# Reading an antibody interface on a Sphingomonadaceae transcriptional regulator

The target, a transcriptional regulator from Sphingomonadaceae or possibly one domain of it: MAQDDQAPIAAHALQLALKAAGDNQSELARVCGCSQGAVWQMLNKPQPRLSHLYVLKVEQAYGIPRHLLRPDIYPRPIEAVQTDQVQAA

The starting antibody Fv: VH: QVQLQQSGPELVKPGASVKISCKASGYTFTDDYISWVKQRPGEGPEWIGRIYPDNGGTSSTGKFKDKATLTADKSSNTAYIHLSSLTSEDSAVYFCARSTQVRGMYYWGQGTTLTVSS VL: DIQMTQSPASLSASVGEAVTITCRLSENVFDVLAWYQQKQGKSPQLLVYRASNLFEGVPSRFSGSGSGTQFSLKINSLQPEDFGTYYCQHLLILPFTFGGGTKLEIK

The site combines helical residues, including H12, L16, E59, Q60, Y62, H67 and L68, with loop residues G63 to P65 and R76 to E79. Target residues have no prefix, while H: and L: mark the antibody's heavy and light chains, each numbered sequentially.

Every structure and outcome here comes from a model's prediction, with nothing measured at the bench. Each design is built from and compared with the working design, the best so far, which is initially the starting Fv.

## 1. H:G57S and L:S52R

Pairing H:G57S in CDR-H2 with L:S52R in CDR-L2 gives a large predicted loss. The original residues only graze Q60 and E79, respectively, and the model cannot place the variant reliably. Glycine may allow a backbone shape that serine resists, or arginine may be unwelcome near R76, but no contacts are available to settle it.

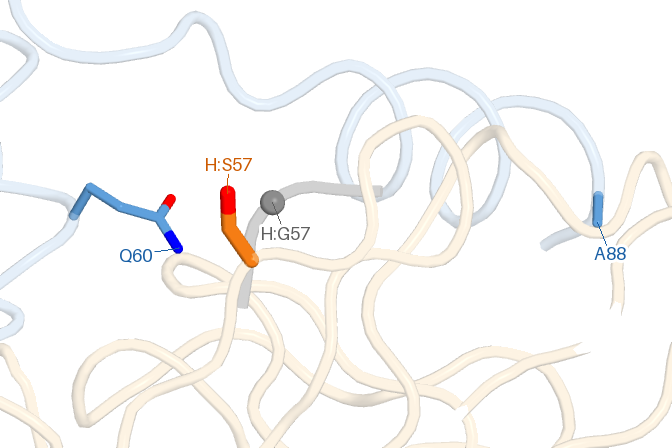
H:G57S near target Q60 and A88, with the old side chain gray, the new one orange and target residues blue. In every panel, a dashed line is a polar contact in that particular model; a bond that most other predictions lack is treated as absent in the text.

## 2. H:Q101N and L:L94V

With H:Q101N in CDR-H3 and L:L94V in CDR-L3, predicted affinity rises. H:Q101 lay against E59 and P65 and hydrogen-bonded to the G63 backbone; the shorter asparagine touches and bonds to E59. L:V94 gives up leucine's G63 contact but keeps both the packing and the backbone-to-backbone bond with Y62.

The pose shifts. H:R50 now bonds to the E59 backbone, H:N55 bonds to Q60 and H:Y52 rests against Q60, while the bonds from H:Y33 to E59 and H:T58 to Q60 disappear. The shorter side chains may let CDR-H2 settle better. This becomes the working design.

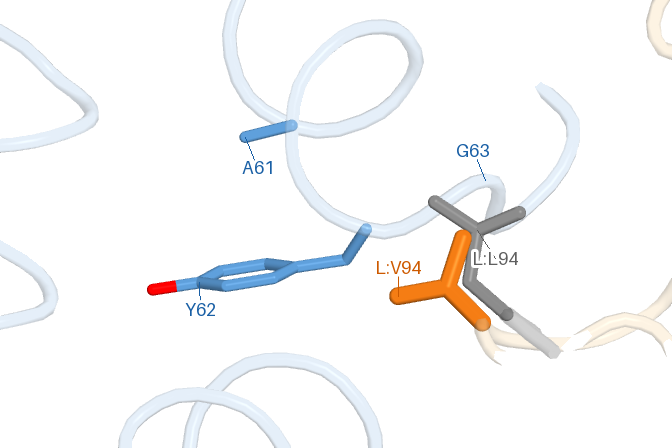
L:L94V beside target A61, Y62 and G63.

## 3. H:Y106R and L:D31Y

Next come H:Y106R in CDR-H3 and L:D31Y in CDR-L1, and the design ranks better. Neither residue at H:106 makes lasting contact with the target. At L:31, a salt bridge to R76 gives way to tyrosine packing, plausibly because a ring suits arginine's flat, charged end. As the pose adjusts, H:V102 picks up P65 and L:V32 lets go of it. The substitutions cannot be credited separately, and both carry forward.

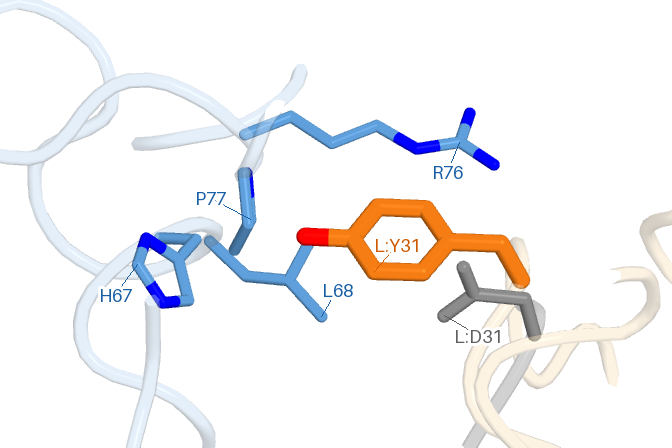
L:D31Y with target H67, L68, R76 and P77.

## 4. H:Y33G and H:Y52L

H:Y33G in CDR-H1 and H:Y52L in CDR-H2 make the antibody far less likely to bind, by the model. Both tyrosines lay against Q60. Leucine still reaches it, but glycine has no side chain to offer, and L:I93 also loses A20. Removing both rings probably leaves Q60 poorly enclosed.

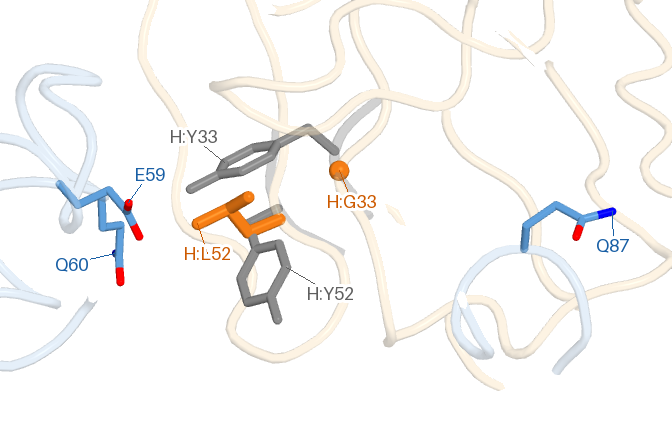
H:Y52L and H:Y33G around target E59, Q60 and Q87.

## 5. L:L91V and L:V94W

When CDR-L3 takes L:L91V and L:V94W, computed binding goes down sharply. L:L91 only brushed G63 and P65, whereas L:V94 held Y62 through packing and a backbone bond. The variant's position on the target is uncertain. One possibility is that tryptophan is too bulky where two backbones approach so closely.

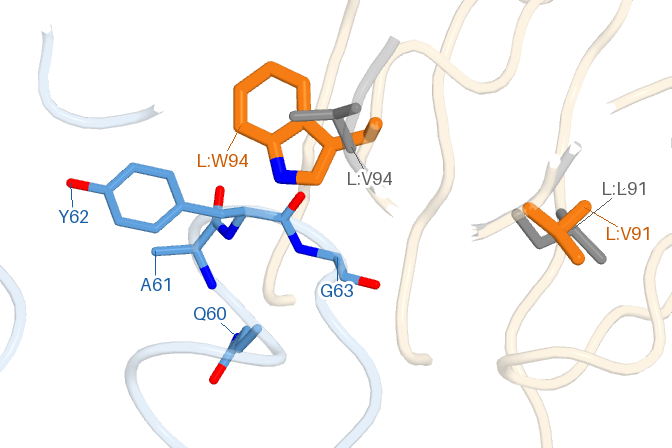
L:V94W and L:L91V by target Q60, A61, Y62 and G63.

## 6. H:R98N and H:T100N

The CDR-H3 substitutions H:R98N and H:T100N leave predicted affinity about level. Neither position engages the target consistently, before or after, so belonging to a CDR does not guarantee a role at the interface. The working design stays as it is.

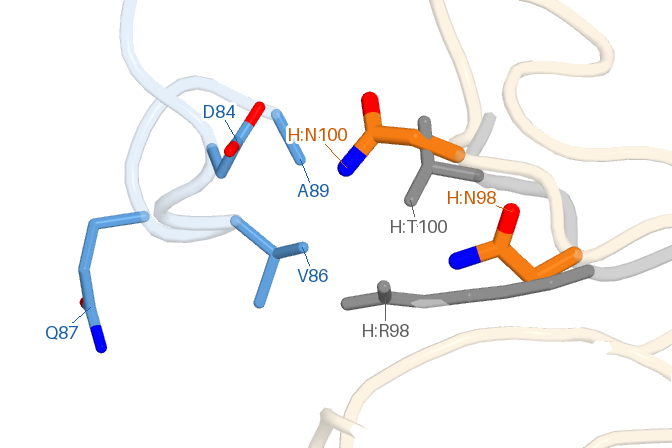
H:T100N and H:R98N with target D84, V86, Q87 and A89.

## 7. H:N55W and L:I93Y

This design combines H:N55W in CDR-H2 with L:I93Y in CDR-L3 and ranks far worse. Tryptophan touches Q60 without asparagine's hydrogen bond, and both H:Y33 and H:Y52 lose their contact with that residue. L:I93 lay among L16, A20 and I64, of which tyrosine keeps only L16. The larger rings seem to disturb a close fit, though either could be the main cause.

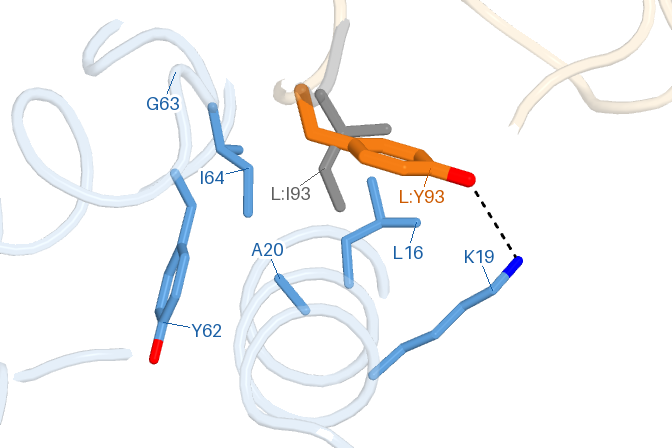
L:I93Y among target L16, K19, A20, Y62 and I64.

## 8. L:R50S and L:F96Y

L:R50S in CDR-L2 and L:F96Y in CDR-L3 together bring a predicted gain. L:R50 leaned on P77, and in the starting Fv its positive charge sat close to R76. Serine removes that charge and bonds to R76 through its own backbone. L:Y96 keeps phenylalanine's contact with G63 and adds a hydrogen bond to its backbone, as the new hydroxyl allows.

In the shifted pose, L:V32 meets L68 and L:N53 bonds to the P77 backbone, while L:I93 leaves L16 and A20. Less repulsion and better hydrogen bonding may both contribute. This is the new working design.

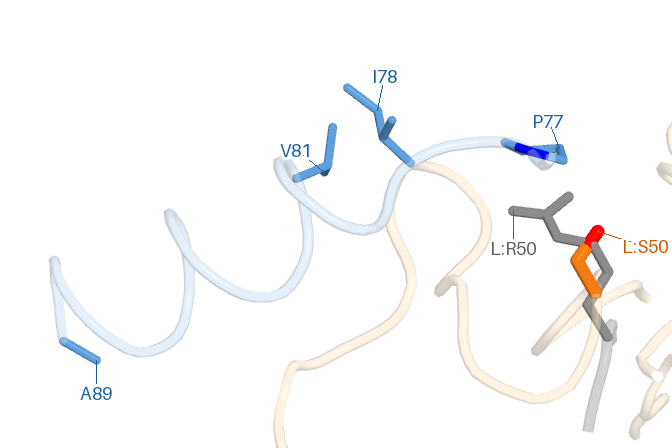
L:R50S near target P77, I78, V81 and A89.

## 9. H:V102I and L:Y31D

Predicted affinity falls with H:V102I in CDR-H3 and the reversion L:Y31D. Valine touched P65, H67 and P77, but isoleucine retains only P77. Aspartate restores the R76 salt bridge at the expense of tyrosine's packing against L68 and R76, and the bond from L:S50 to R76 goes too. The salt bridge apparently cannot make up for these combined losses.

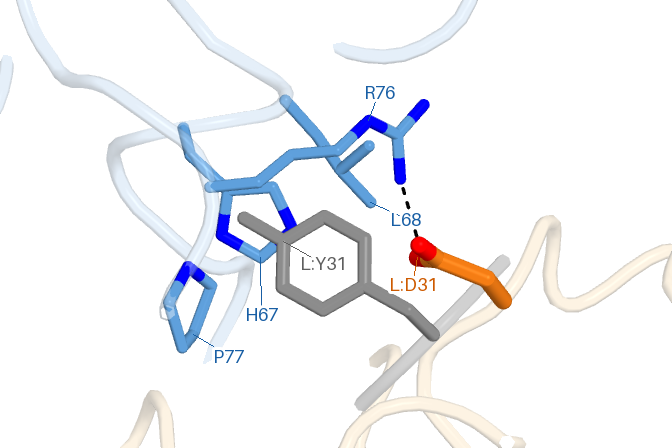
L:Y31D with target H67, L68, R76 and P77.

## 10. L:F30R and L:Y31I

Changing CDR-L1 by L:F30R and L:Y31I produces a steep predicted loss. L:F30 covered I9, H12 and L68, with L:Y31 alongside on L68 and R76. The model finds no dependable placement for the variant. Putting a charge on a largely nonpolar patch while removing the neighboring ring is a reasonable suspect.

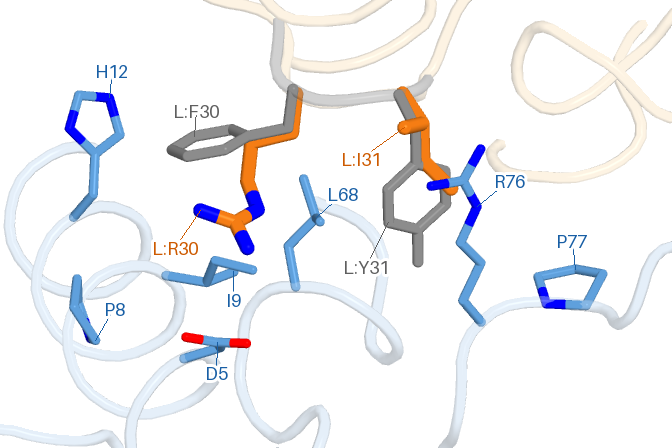
L:F30R and L:Y31I laid onto the earlier pose, near target I9, H12, L68 and R76.

## 11. H:G57H and L:F30T

Carrying H:G57H in CDR-H2 and L:F30T in CDR-L1, the Fv is less likely to bind, by the model. Histidine makes fuller contact with Q60 than glycine did, but H:Y33 loses its own. Threonine just skims L68 and misses I9 and H12, suggesting it is too small to cover phenylalanine's patch.

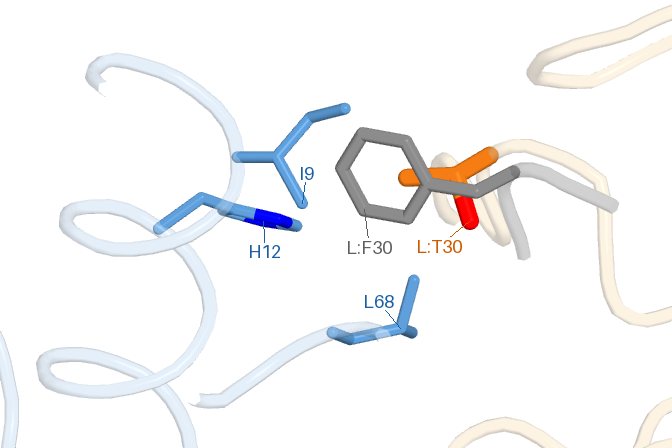
L:F30T facing target I9, H12 and L68.

## 12. H:V102W and L:Y96N

H:V102W in CDR-H3 plus L:Y96N in CDR-L3 sends computed binding a long way down. Tryptophan keeps H67 and P77 but, like isoleucine, misses P65. Asparagine can form hydrogen bonds, yet it seems too short to replace tyrosine, and both the bond and the packing at G63 vanish. A new contact between H:N101 and G63 does not compensate.

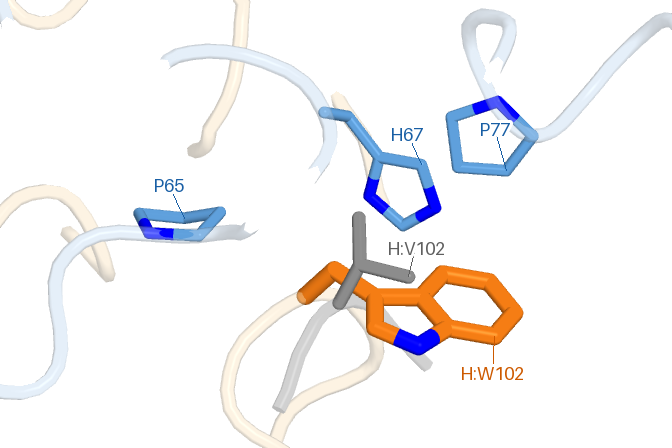
H:V102W against target P65, H67 and P77.

## 13. L:N53Q and L:L54H

With L:N53Q and L:L54H in CDR-L2, the design ranks about the same. L:N53 bonded to the backbones of P77 and I78 and touched E79, whereas glutamine simply rests on I78. Histidine drops leucine's faint contact with Q85. The contacts do not explain why losing those bonds costs so little, though this edge may be forgiving. Neither substitution is kept.

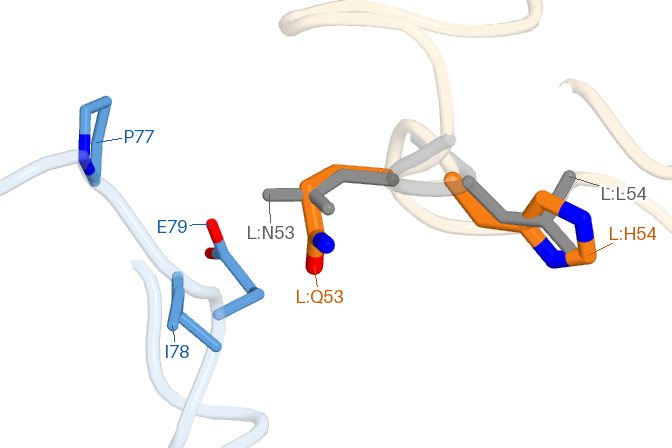
L:N53Q and L:L54H near target P77, I78 and E79, with the old binder laid onto the new pose.

## 14. H:Y33N and L:Y96S

The design with H:Y33N in CDR-H1 and L:Y96S in CDR-L3 ranks worse. The tyrosines reached Q60 and G63, respectively, and neither smaller residue holds on to the target. H:R50 also loses its bond to the Q60 backbone, and H:N101 its bond to E59. The rings may support neighboring contacts as well as making their own.

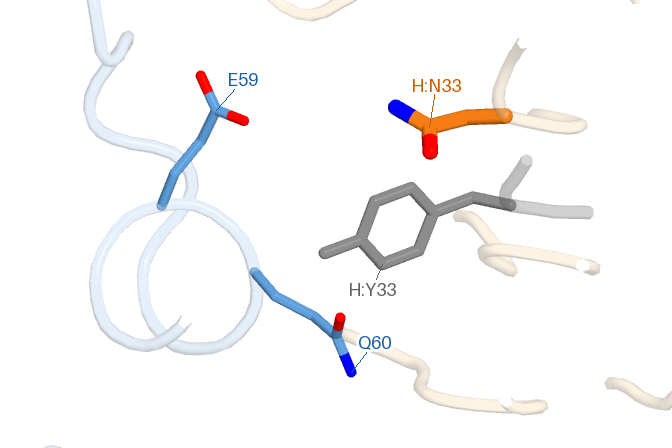
H:Y33N near target E59 and Q60.

## 15. L:V32W and L:V94W

Introducing L:V32W in CDR-L1 and L:V94W in CDR-L3 makes predicted affinity fall a long way. L:W32 trades L68 for P65 and H67. L:W94 keeps the Y62 backbone bond and spreads across Q60 to G63.

The pose moves, restoring a bond from H:Y33 to E59 and a salt bridge from L:E27 to K19. However, H:Y33 no longer lies against Q60, and H:R50 loses its bonds to the E59 and Q60 backbones. Extra bulk appears to buy local contact at the cost of the heavy chain's fit.

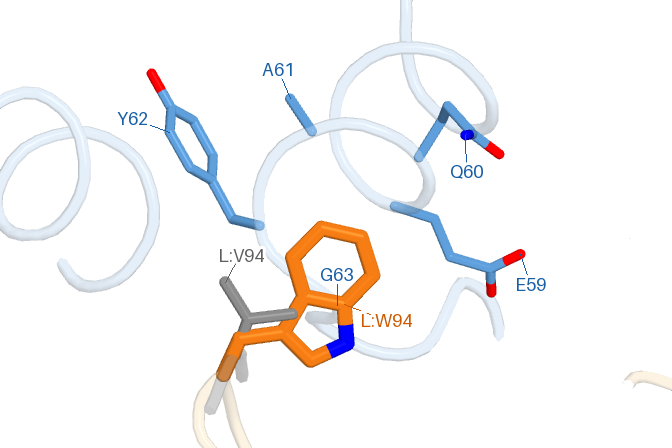
L:V94W alongside target E59, Q60, A61, Y62 and G63.

## 16. L:Y31R and L:Y96W

For L:Y31R in CDR-L1 with L:Y96W in CDR-L3, the result is a large predicted loss. The tyrosines served L68 and R76 at one position and G63 at the other. The model cannot settle on an arrangement, so explanations are tentative: arginine may repel R76, while tryptophan is larger and lacks the hydroxyl suited to the G63 backbone.

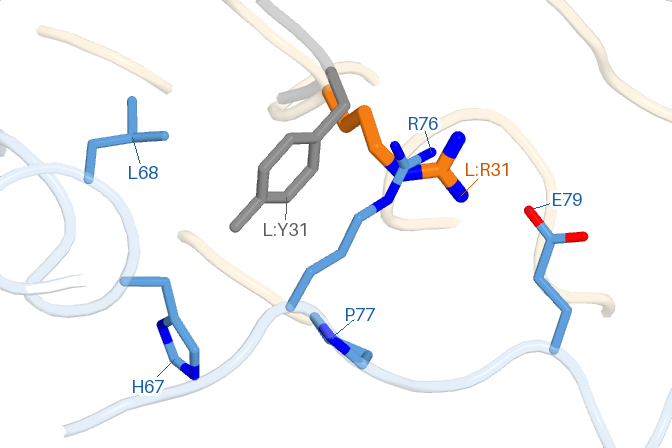
L:Y31R laid onto the earlier pose, near target H67, L68, R76, P77 and E79.

## 17. H:R50K and H:R103I

Computed binding goes down after H:R50K in CDR-H2 and H:R103I in CDR-H3. H:R50 bonded to the backbones of E59 and Q60, while lysine only brushes those residues and G63. H:N101 loses its E59 bond, and isoleucine gives up H:R103's marginal touch on P77. Lysine preserves the charge at H:50, so arginine's reach and broad hydrogen-bonding head probably matter there.

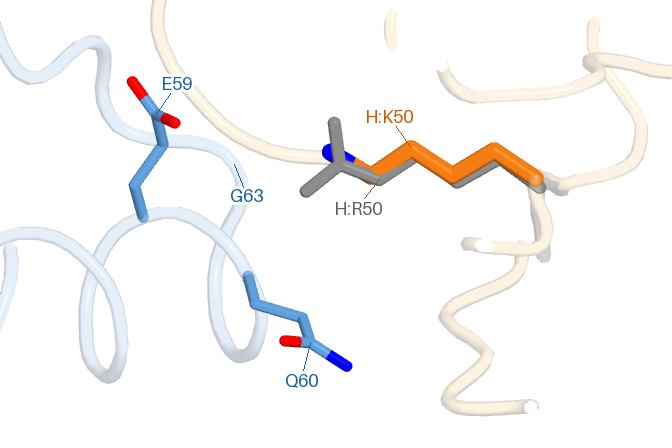
H:R50K beside target E59, Q60 and G63.

## What this target wants from a binder

Design 8 is the best overall, ranking far better than the start with a confidently predicted interface. It carries H:Q101N, H:Y106R, L:D31Y, L:R50S, L:L94V and L:F96Y.

Its sequence: VH: QVQLQQSGPELVKPGASVKISCKASGYTFTDDYISWVKQRPGEGPEWIGRIYPDNGGTSSTGKFKDKATLTADKSSNTAYIHLSSLTSEDSAVYFCARSTNVRGMRYWGQGTTLTVSS VL: DIQMTQSPASLSASVGEAVTITCRLSENVFYVLAWYQQKQGKSPQLLVYSASNLFEGVPSRFSGSGSGTQFSLKINSLQPEDFGTYYCQHLLIVPYTFGGGTKLEIK

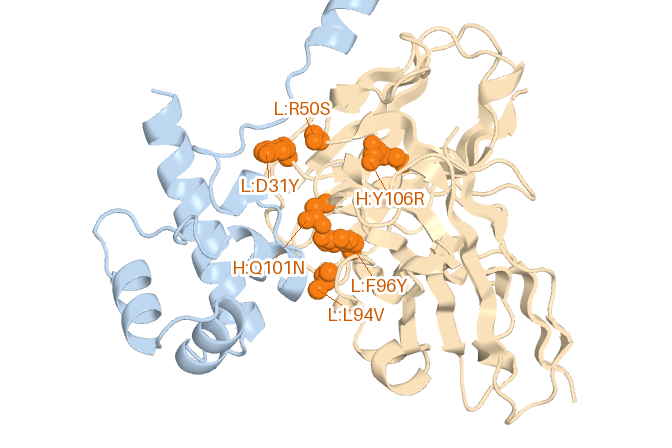
The final complex, with the target pale blue, the binder pale orange and side chains that differ from the start as orange spheres.

Because substitutions came in pairs, preferences at single positions remain inferences. Around E59 and Q60, the predictions favor tyrosines at H:33 and H:52 for packing, with H:R50, H:N55, H:S59 and H:N101 supplying hydrogen bonds. Along Y62 to I64, they favor compact L:V94 with its backbone bond to Y62, aliphatic L:I93 against I64, and L:Y96, which can both cover and bond to G63.

The patch of I9, H12 and L68 appears to suit aromatic L:F30, with L:V32 on L68 and L:L92 on nearby L16. Near R76, the model prefers tyrosine at L:31 and small, neutral serine at L:50. Valine at H:102 fits across P65, H67 and P77.

The predictions argue against positive charge facing R76, against shrinking the contacting rings, and against tryptophan at H:55, H:102, L:32, L:94 or L:96. Above all, they favor side chains that fit their own patch while leaving the contacts around E59 and Q60 intact.